Q: The target is a bacterial cytidine deaminase: MTAINWAALNAAAKAASEQAYAPYSQFPVGVAVQAESGNIYYGCNVENASYGATVCAERNAIAAAVVAGERKLSALLVYTPQRNLTPPCGMCRQVIAEFFQPDAPITSSNHLGEQQSWNVQLLIPDAFTPMYLAASAKINKDS

The starting design is a 70-residue minibinder: QEDETVKVSEPSLKDFKRVSDRTFTFTLTVDGKTYDVEAYRVKAATGGKLEFVAEIEHDGKIINIFVYRN

This is the structural model for those sequences.
């Protein structure tokens, strides 16, 4: 098991936030994720005038990992230049639950060096996970 | 101001070498002080130029080092 490199995660998320496209909220967000392989992937938010078309930083970072062949992620860090340490939004929590174990740490960090951490179970208890789909597929197969 | 970040490109790094699959070292001089920097590889899906990140403590402050692919 590769140790979580929080310093690298924070630096990557901060650098990613500097590339954010956030003209509407003026709230750049950067995210970095570390896979069980030890590899670190990053992304930033990409806003849209139609807010439903906005892609959050968390989803962009996870997509980068998945494109590279990762399926199991072990840590996620959100960097924002704001005083409040905001956890991921509800939609991003469901996406996170797809790739992280319930006890995996999720950290929010800001420009003042402040941090707060949660785990996936705390953020979205009883998330819809692949376990439910696998159990359903097995039942259908037997019937 | 003030920047807590030093941005460099890979070809300009002195004594750049791989230590492990994801860890690299190089020498960097900031304000006349020389540091042996340990950087960690990072990846983007497409088009991202950031390749390595590190931090150092310089004059009591954390400075982020962003290393970009040319």
């Amino acid at each position: 098991m590769t140790a979580i490199n929080w310093a690298a995660l924070n630096a990557a998320a901060k650098a990613a936030s500097e590339q954010a496209y956030a003209p509407y909220s003026q709230f750049p967000v950067g995210v970095a994720v570390q896979a069980e392989s030890g590899n670190i992937y990053y992304g930033c938010n990409v806003e849209n005038a139609s807010y439903g078309a906005t892609v959050c930083a968390e989803r962009n970072a996870i997509a980068a990992a998945v494109v590279a062949g990762e399926r199991k992620l072990s840590a996620l860090l959100v960097y924002t230049p704001q005083r409040n340490l905001t956890p991921p939004c509800g939609m991003c929590r469901q996406v996170i639950a797809e790739f992280f174990q319930p006890d995996a740490p999720i950290t929010s960090s800001n420009h003042l060096g402040e941090q707060q951490s949660w785990n996936v179970q705390l953020l979205i208890p009883d998330a819809f996970t692949p376990m439910y789909l696998a159990a359903s597929a097995k039942i259908n197969k037997d019937s | 101001q003030e920047d807590e970040t030093v941005k460099v490109s890979e070809p300009s790094l002195k004594d750049f070498k791989r230590v492990s699959d994801r860890t690299f070292t190089f020498t960097l001089t900031v304000d006349g002080k020389t540091y042996d920097v340990e950087a960690y590889r990072v990846k983007a899906a497409t088009g991202g130029k950031l390749e390595f990140v590190a931090e150092i403590e310089h004059d009591g402050k954390i400075i982020n080092i962003f290393v970009y692919r040319n």

How does it sit on the target?

A: All structures and outcomes here are computed predictions, unconfirmed by experiment. The binder's strands lay Tyr40, Val53, Glu55 and Phe66 against an alanine-rich target helix, and its Lys7 forms a salt bridge with target Glu18. The binder loop from Val42 to Leu50 follows a target strand, with Lys43 making backbone hydrogen bonds to target Ile40 and Tyr42.

Q: What does A54V do in the binder's fourth strand?

A: The modelled interaction gets weaker. Ala54 has no steady target contact, yet with valine the binder cannot be placed reliably. The contacts don't explain why.

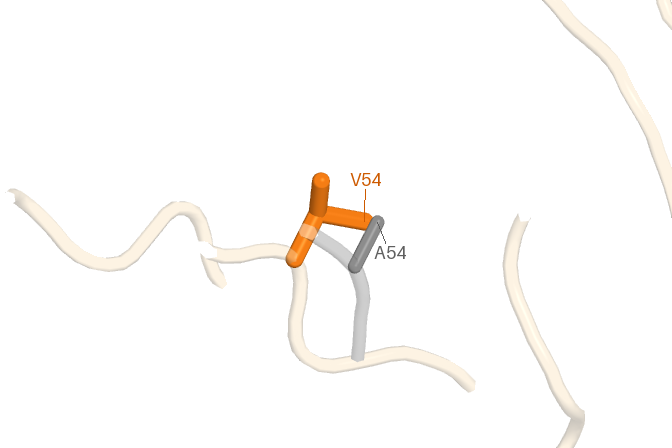
A54V, with no target residue near enough to draw; close-ups show old side chains in gray, new ones in orange and target residues in blue. Dashes in these pictures mark polar contacts in a single prediction; some don't hold up in repeat predictions, and the text doesn't count them.

Q: And E55F, next door?

A: This mutant is expected to be a weaker binder than the start. Glu55 rests against target Ala7, whereas phenylalanine leaves the binding arrangement uncertain. A rigid aromatic ring may suit this spot less than a flexible polar chain.

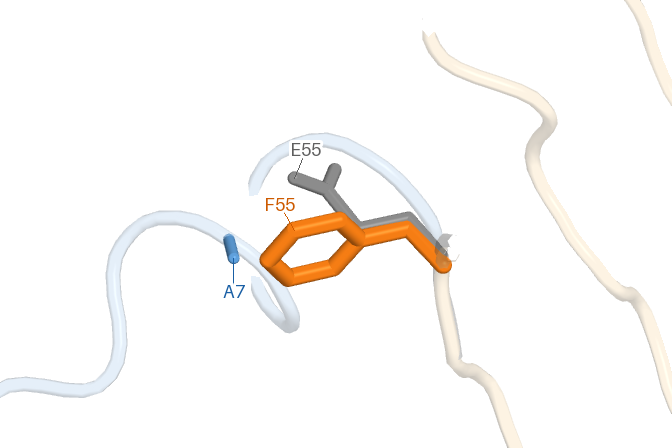
E55F beside target Ala7.

Q: What about A44R, in the binder's loop?

A: It weakens the modelled interaction. Ala44 lies against target Tyr42, and with arginine no dependable complex emerges. There may be too little room for a long side chain.

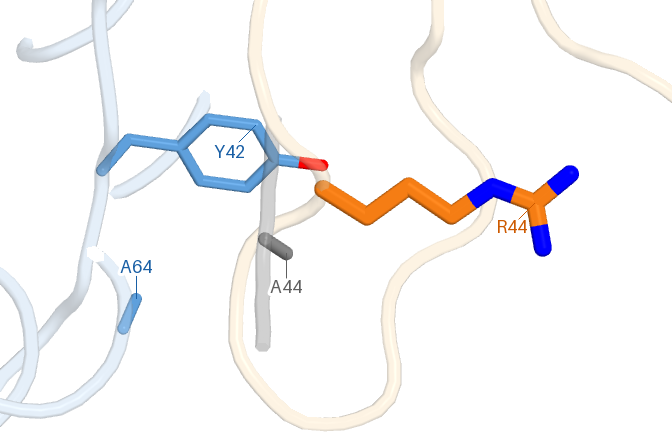
A44R overlaid on the earlier pose, with target Tyr42 and Ala64.

Q: How does R22V fare, in another loop?

A: A weaker binder is expected. Arg22 hydrogen-bonds to the backbone of target Ser37 and lies along Gly38 and Asn39. Valine's short side chain cannot donate that bond, which may be why the mutant's placement is uncertain.

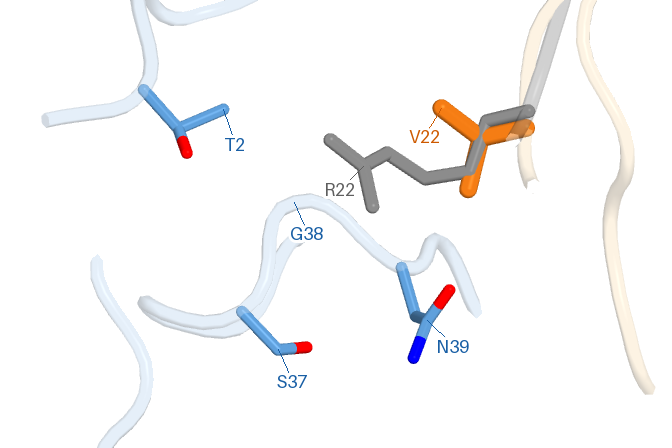
R22V with target Thr2, Ser37, Gly38 and Asn39.

Q: What happens with V53L, in the fourth strand?

A: The modelled interaction weakens. Val53 nestles against target Ala8 and Ala11, while leucine yields no reliable pose. Both are hydrophobic, so size or shape probably matters here.

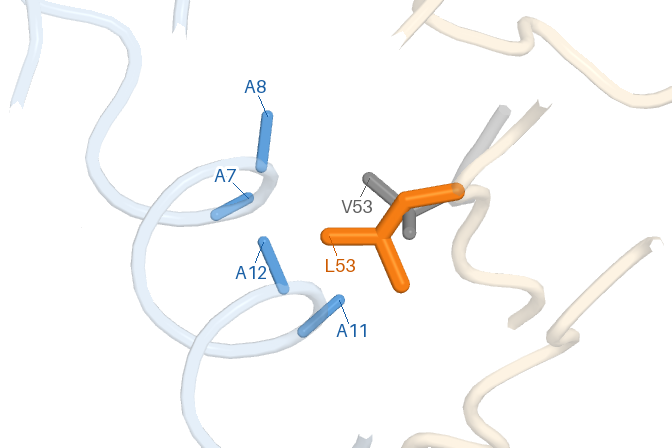
V53L overlaid on the earlier pose, with target Ala7, Ala8, Ala11 and Ala12.

Q: And A44F, in the loop?

A: It is expected to bind more weakly, so the start remains the running best. Alanine's contact with target Tyr42 gives way to an uncertain complex. As with arginine, bulk is a plausible cause.

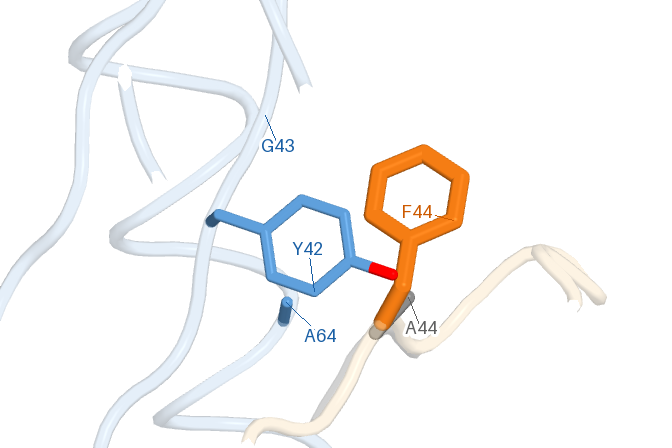
A44F with target Tyr42, Gly43 and Ala64.

Q: What does E55Q do in the fourth strand?

A: The modelled interaction gets much stronger, and this mutant becomes the running best. Gln55 still touches target Ala7 and also reaches Asn10. Glutamine keeps glutamate's shape and polarity without its charge, which may suit this helix better than either an acid or a ring.

Elsewhere, binder Asp3 gains a hydrogen bond to target Tyr79 and contact with His111, and binder Tyr40 gains a hydrogen bond to target Gln34. Binder Val42 and Leu50 leave target Ala12 and Ala15 respectively, and binder Lys43 loses its backbone bond to target Tyr42. This suggests that the whole binder settles differently.

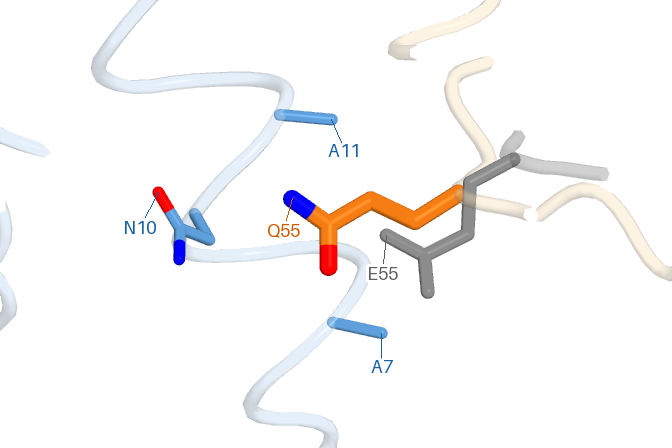
E55Q with target Ala7, Asn10 and Ala11.

Q: With Gln55 carried forward, what about A54F?

A: A much weaker binder is expected. Ala54 now just grazes target Ala11, and phenylalanine leaves no trustworthy pose. Together with the valine result, this suggests the position needs to stay small.

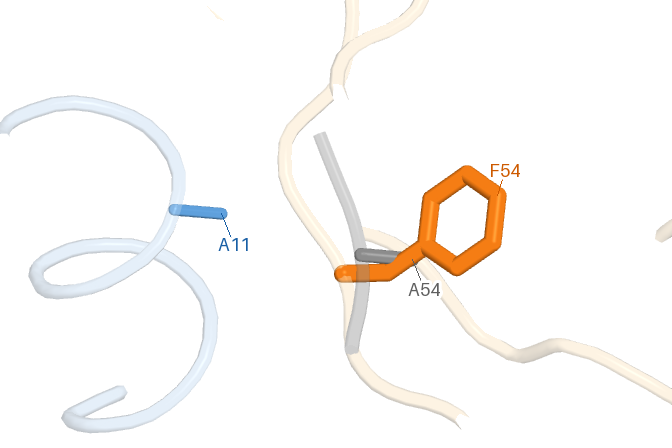
A54F overlaid on the earlier pose, beside target Ala11.

Q: And I62H, in the fifth strand?

A: The modelled interaction becomes far weaker. Ile62 only brushes target Gly113, and histidine makes no lasting contact. Binder Lys43 regains its backbone bond to target Tyr42, but binder Tyr40 loses its contact with target Asn5 and its bond to Gln34, so the cost may be indirect.

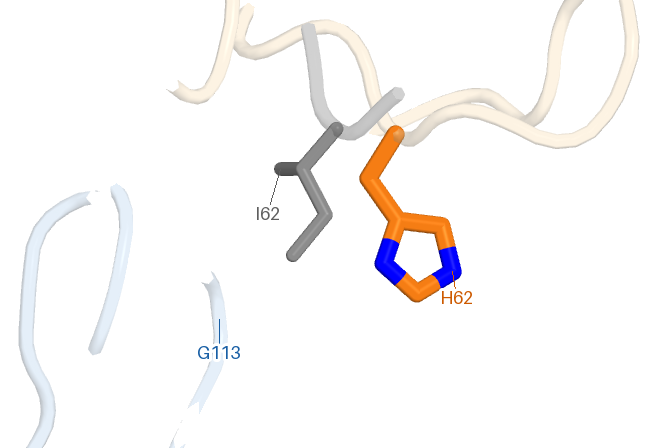
I62H near target Gly113.

Q: How does N64Q fare on that strand?

A: This mutant is expected to bind much more weakly. Asn64 leans on target Lys14, while glutamine leaves the binder without a clear placement. The amide is retained, so the extra length may be responsible.

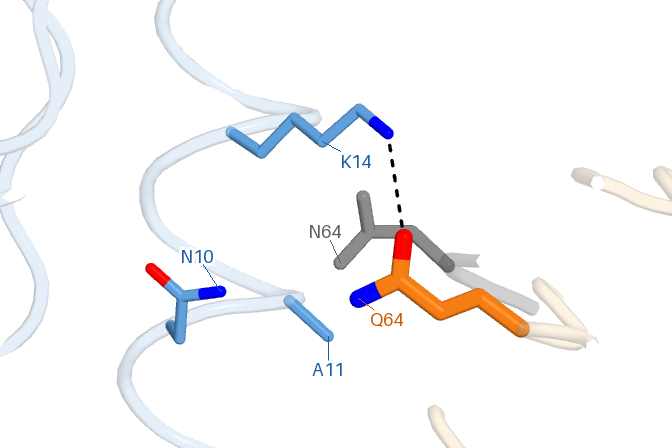
N64Q with target Asn10, Ala11 and Lys14.

Q: What about D3T, near the binder's N-terminus?

A: The replacement greatly weakens the modelled interaction. Asp3 forms a salt bridge with target Lys14, a hydrogen bond with Tyr79 and a backbone bond with His111. With threonine, the complex is uncertain, plausibly because the salt bridge needs aspartate's negative charge.

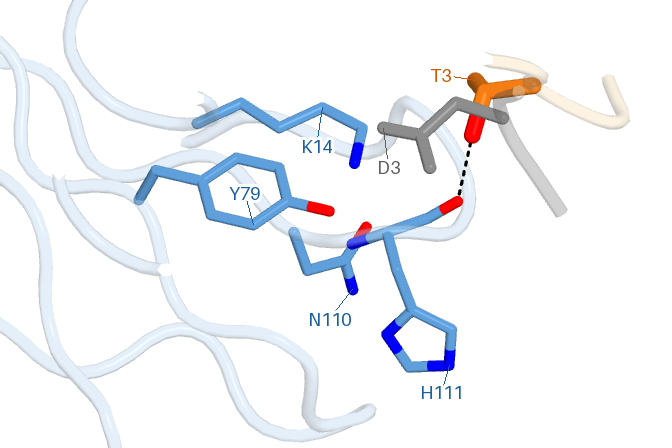
D3T with target Lys14, Tyr79, Asn110 and His111.

Q: And Y40F, in the third strand?

A: The modelled interaction gets weaker. Phenylalanine keeps the ring's contacts with target Asn5, Ala8 and Ile40, but loses the hydrogen bonds to Gln34 and the backbone of Gly38. That points to a contribution from tyrosine's hydroxyl.

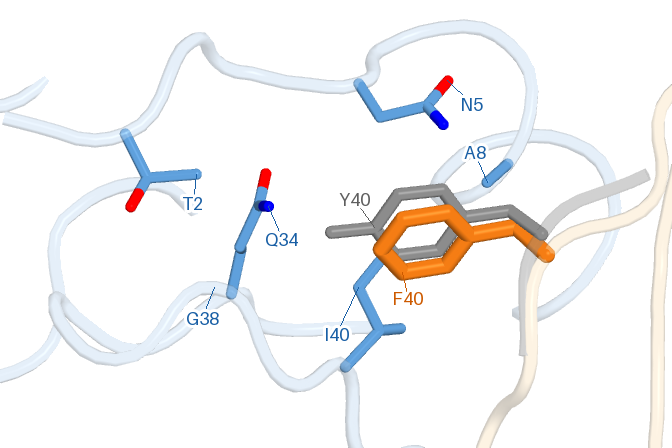
Y40F with target Asn5, Ala8, Gln34, Gly38 and Ile40.

Q: What does K43P do in the loop that follows?

A: It gives what is expected to be a far weaker binder. Lys43 lies against target Asn39 and Tyr41 and bonds backbone to backbone with Ile40. Proline lacks a backbone NH and constrains the chain, which could disrupt that pairing and explain why no convincing pose appears.

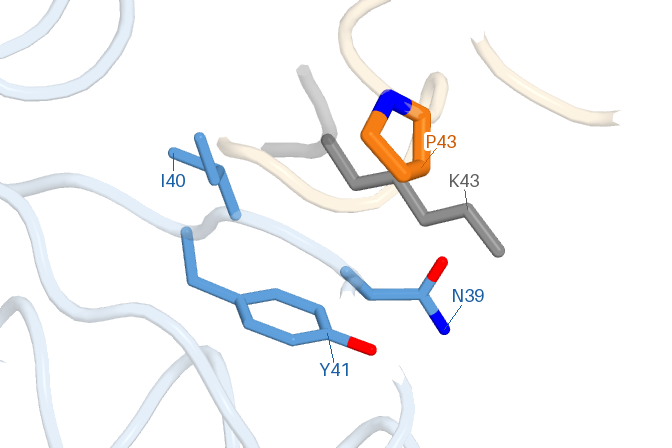
K43P overlaid on the earlier pose, with target Asn39, Ile40 and Tyr41.

Q: And A44E, one residue along?

A: The modelled interaction weakens sharply. Alanine touches target Tyr42, whereas the glutamate mutant cannot be positioned with confidence. Positive, aromatic and negative replacements all lose ground here, suggesting size as the shared problem.

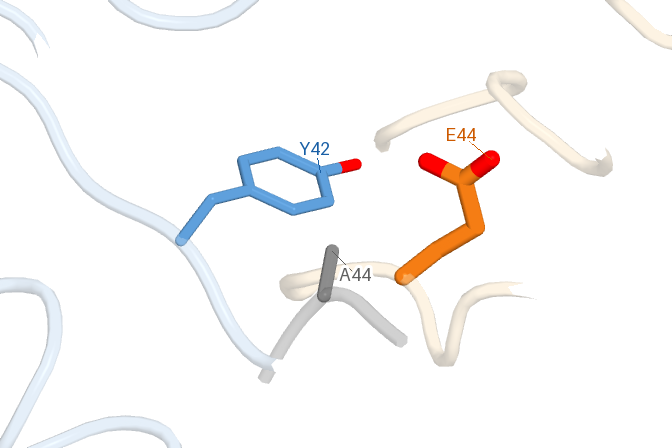
A44E overlaid on the earlier pose, beside target Tyr42.

Q: What happens with G48H, further along that loop?

A: The modelled interaction gets stronger, making this the running best. Gly48 has no steady target contact, but histidine reaches target Gln19 and Tyr42 and hydrogen-bonds to the latter. Its polar ring apparently adds more than is lost as binder Ala45 leaves target Ala64.

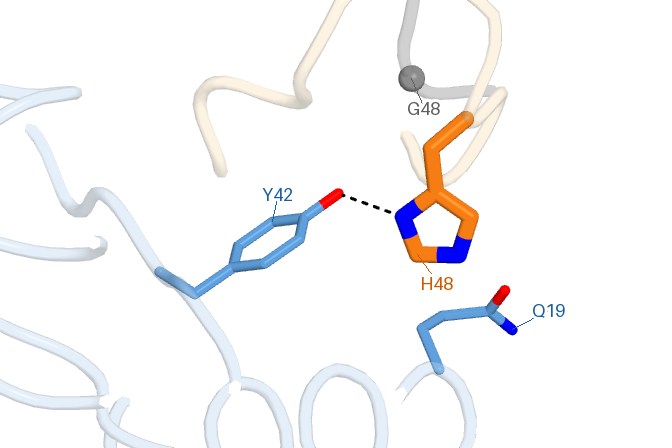
G48H with target Gln19 and Tyr42.

Q: With Gln55 and His48 in place, how does R22K fare?

A: It is expected to be a stronger binder and becomes the running best. Unlike valine, lysine is long and can donate hydrogen bonds. It keeps the bond to target Ser37's backbone and the contacts with Gly38 and Asn39. However, arginine's hydrogen bond to target Asn39 disappears, as does binder Ala44's contact with target Tyr42, so the contacts don't explain the gain.

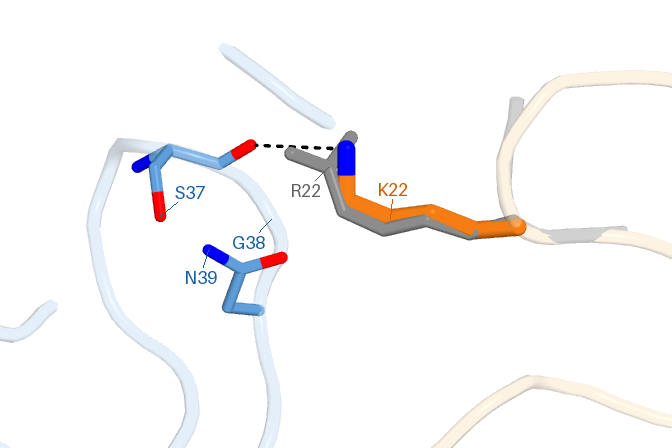
R22K with target Ser37, Gly38 and Asn39.

Q: Which design is best overall?

A: The one combining E55Q, G48H and R22K, which has a confidently predicted interface and is expected to be a much stronger binder than the start: QEDETVKVSEPSLKDFKRVSDKTFTFTLTVDGKTYDVEAYRVKAATGHKLEFVAQIEHDGKIINIFVYRN

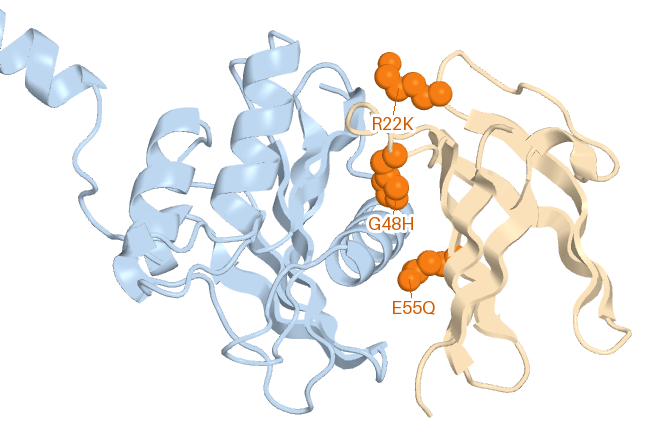
The final complex, with the target pale blue, the binder pale orange and the side chains changed by R22K, G48H and E55Q as orange spheres.

Q: What does this target want from a binder?

A: Along the target's helix, the predictions favor hydrophobic packing from binder Val53 and Phe66, bordered by the neutral amides Gln55 and Asn64. Binder Asp3 and Lys7 supply charges opposite to target Lys14 and Glu18. Around the target's strands, they favor binder Tyr40 with its hydroxyl, a backbone free to pair at position 43, a polar ring at 48, and a long hydrogen-bond donor at 22, preferably lysine.

They disfavor enlarging binder Ala44, Val53, Ala54 or Asn64, and argue against threonine at 3, valine at 22, proline at 43, phenylalanine at 40 or 55, and histidine at 62. Even positions with little target contact, such as binder Ala54 and Ile62, are predicted to be sensitive to replacement.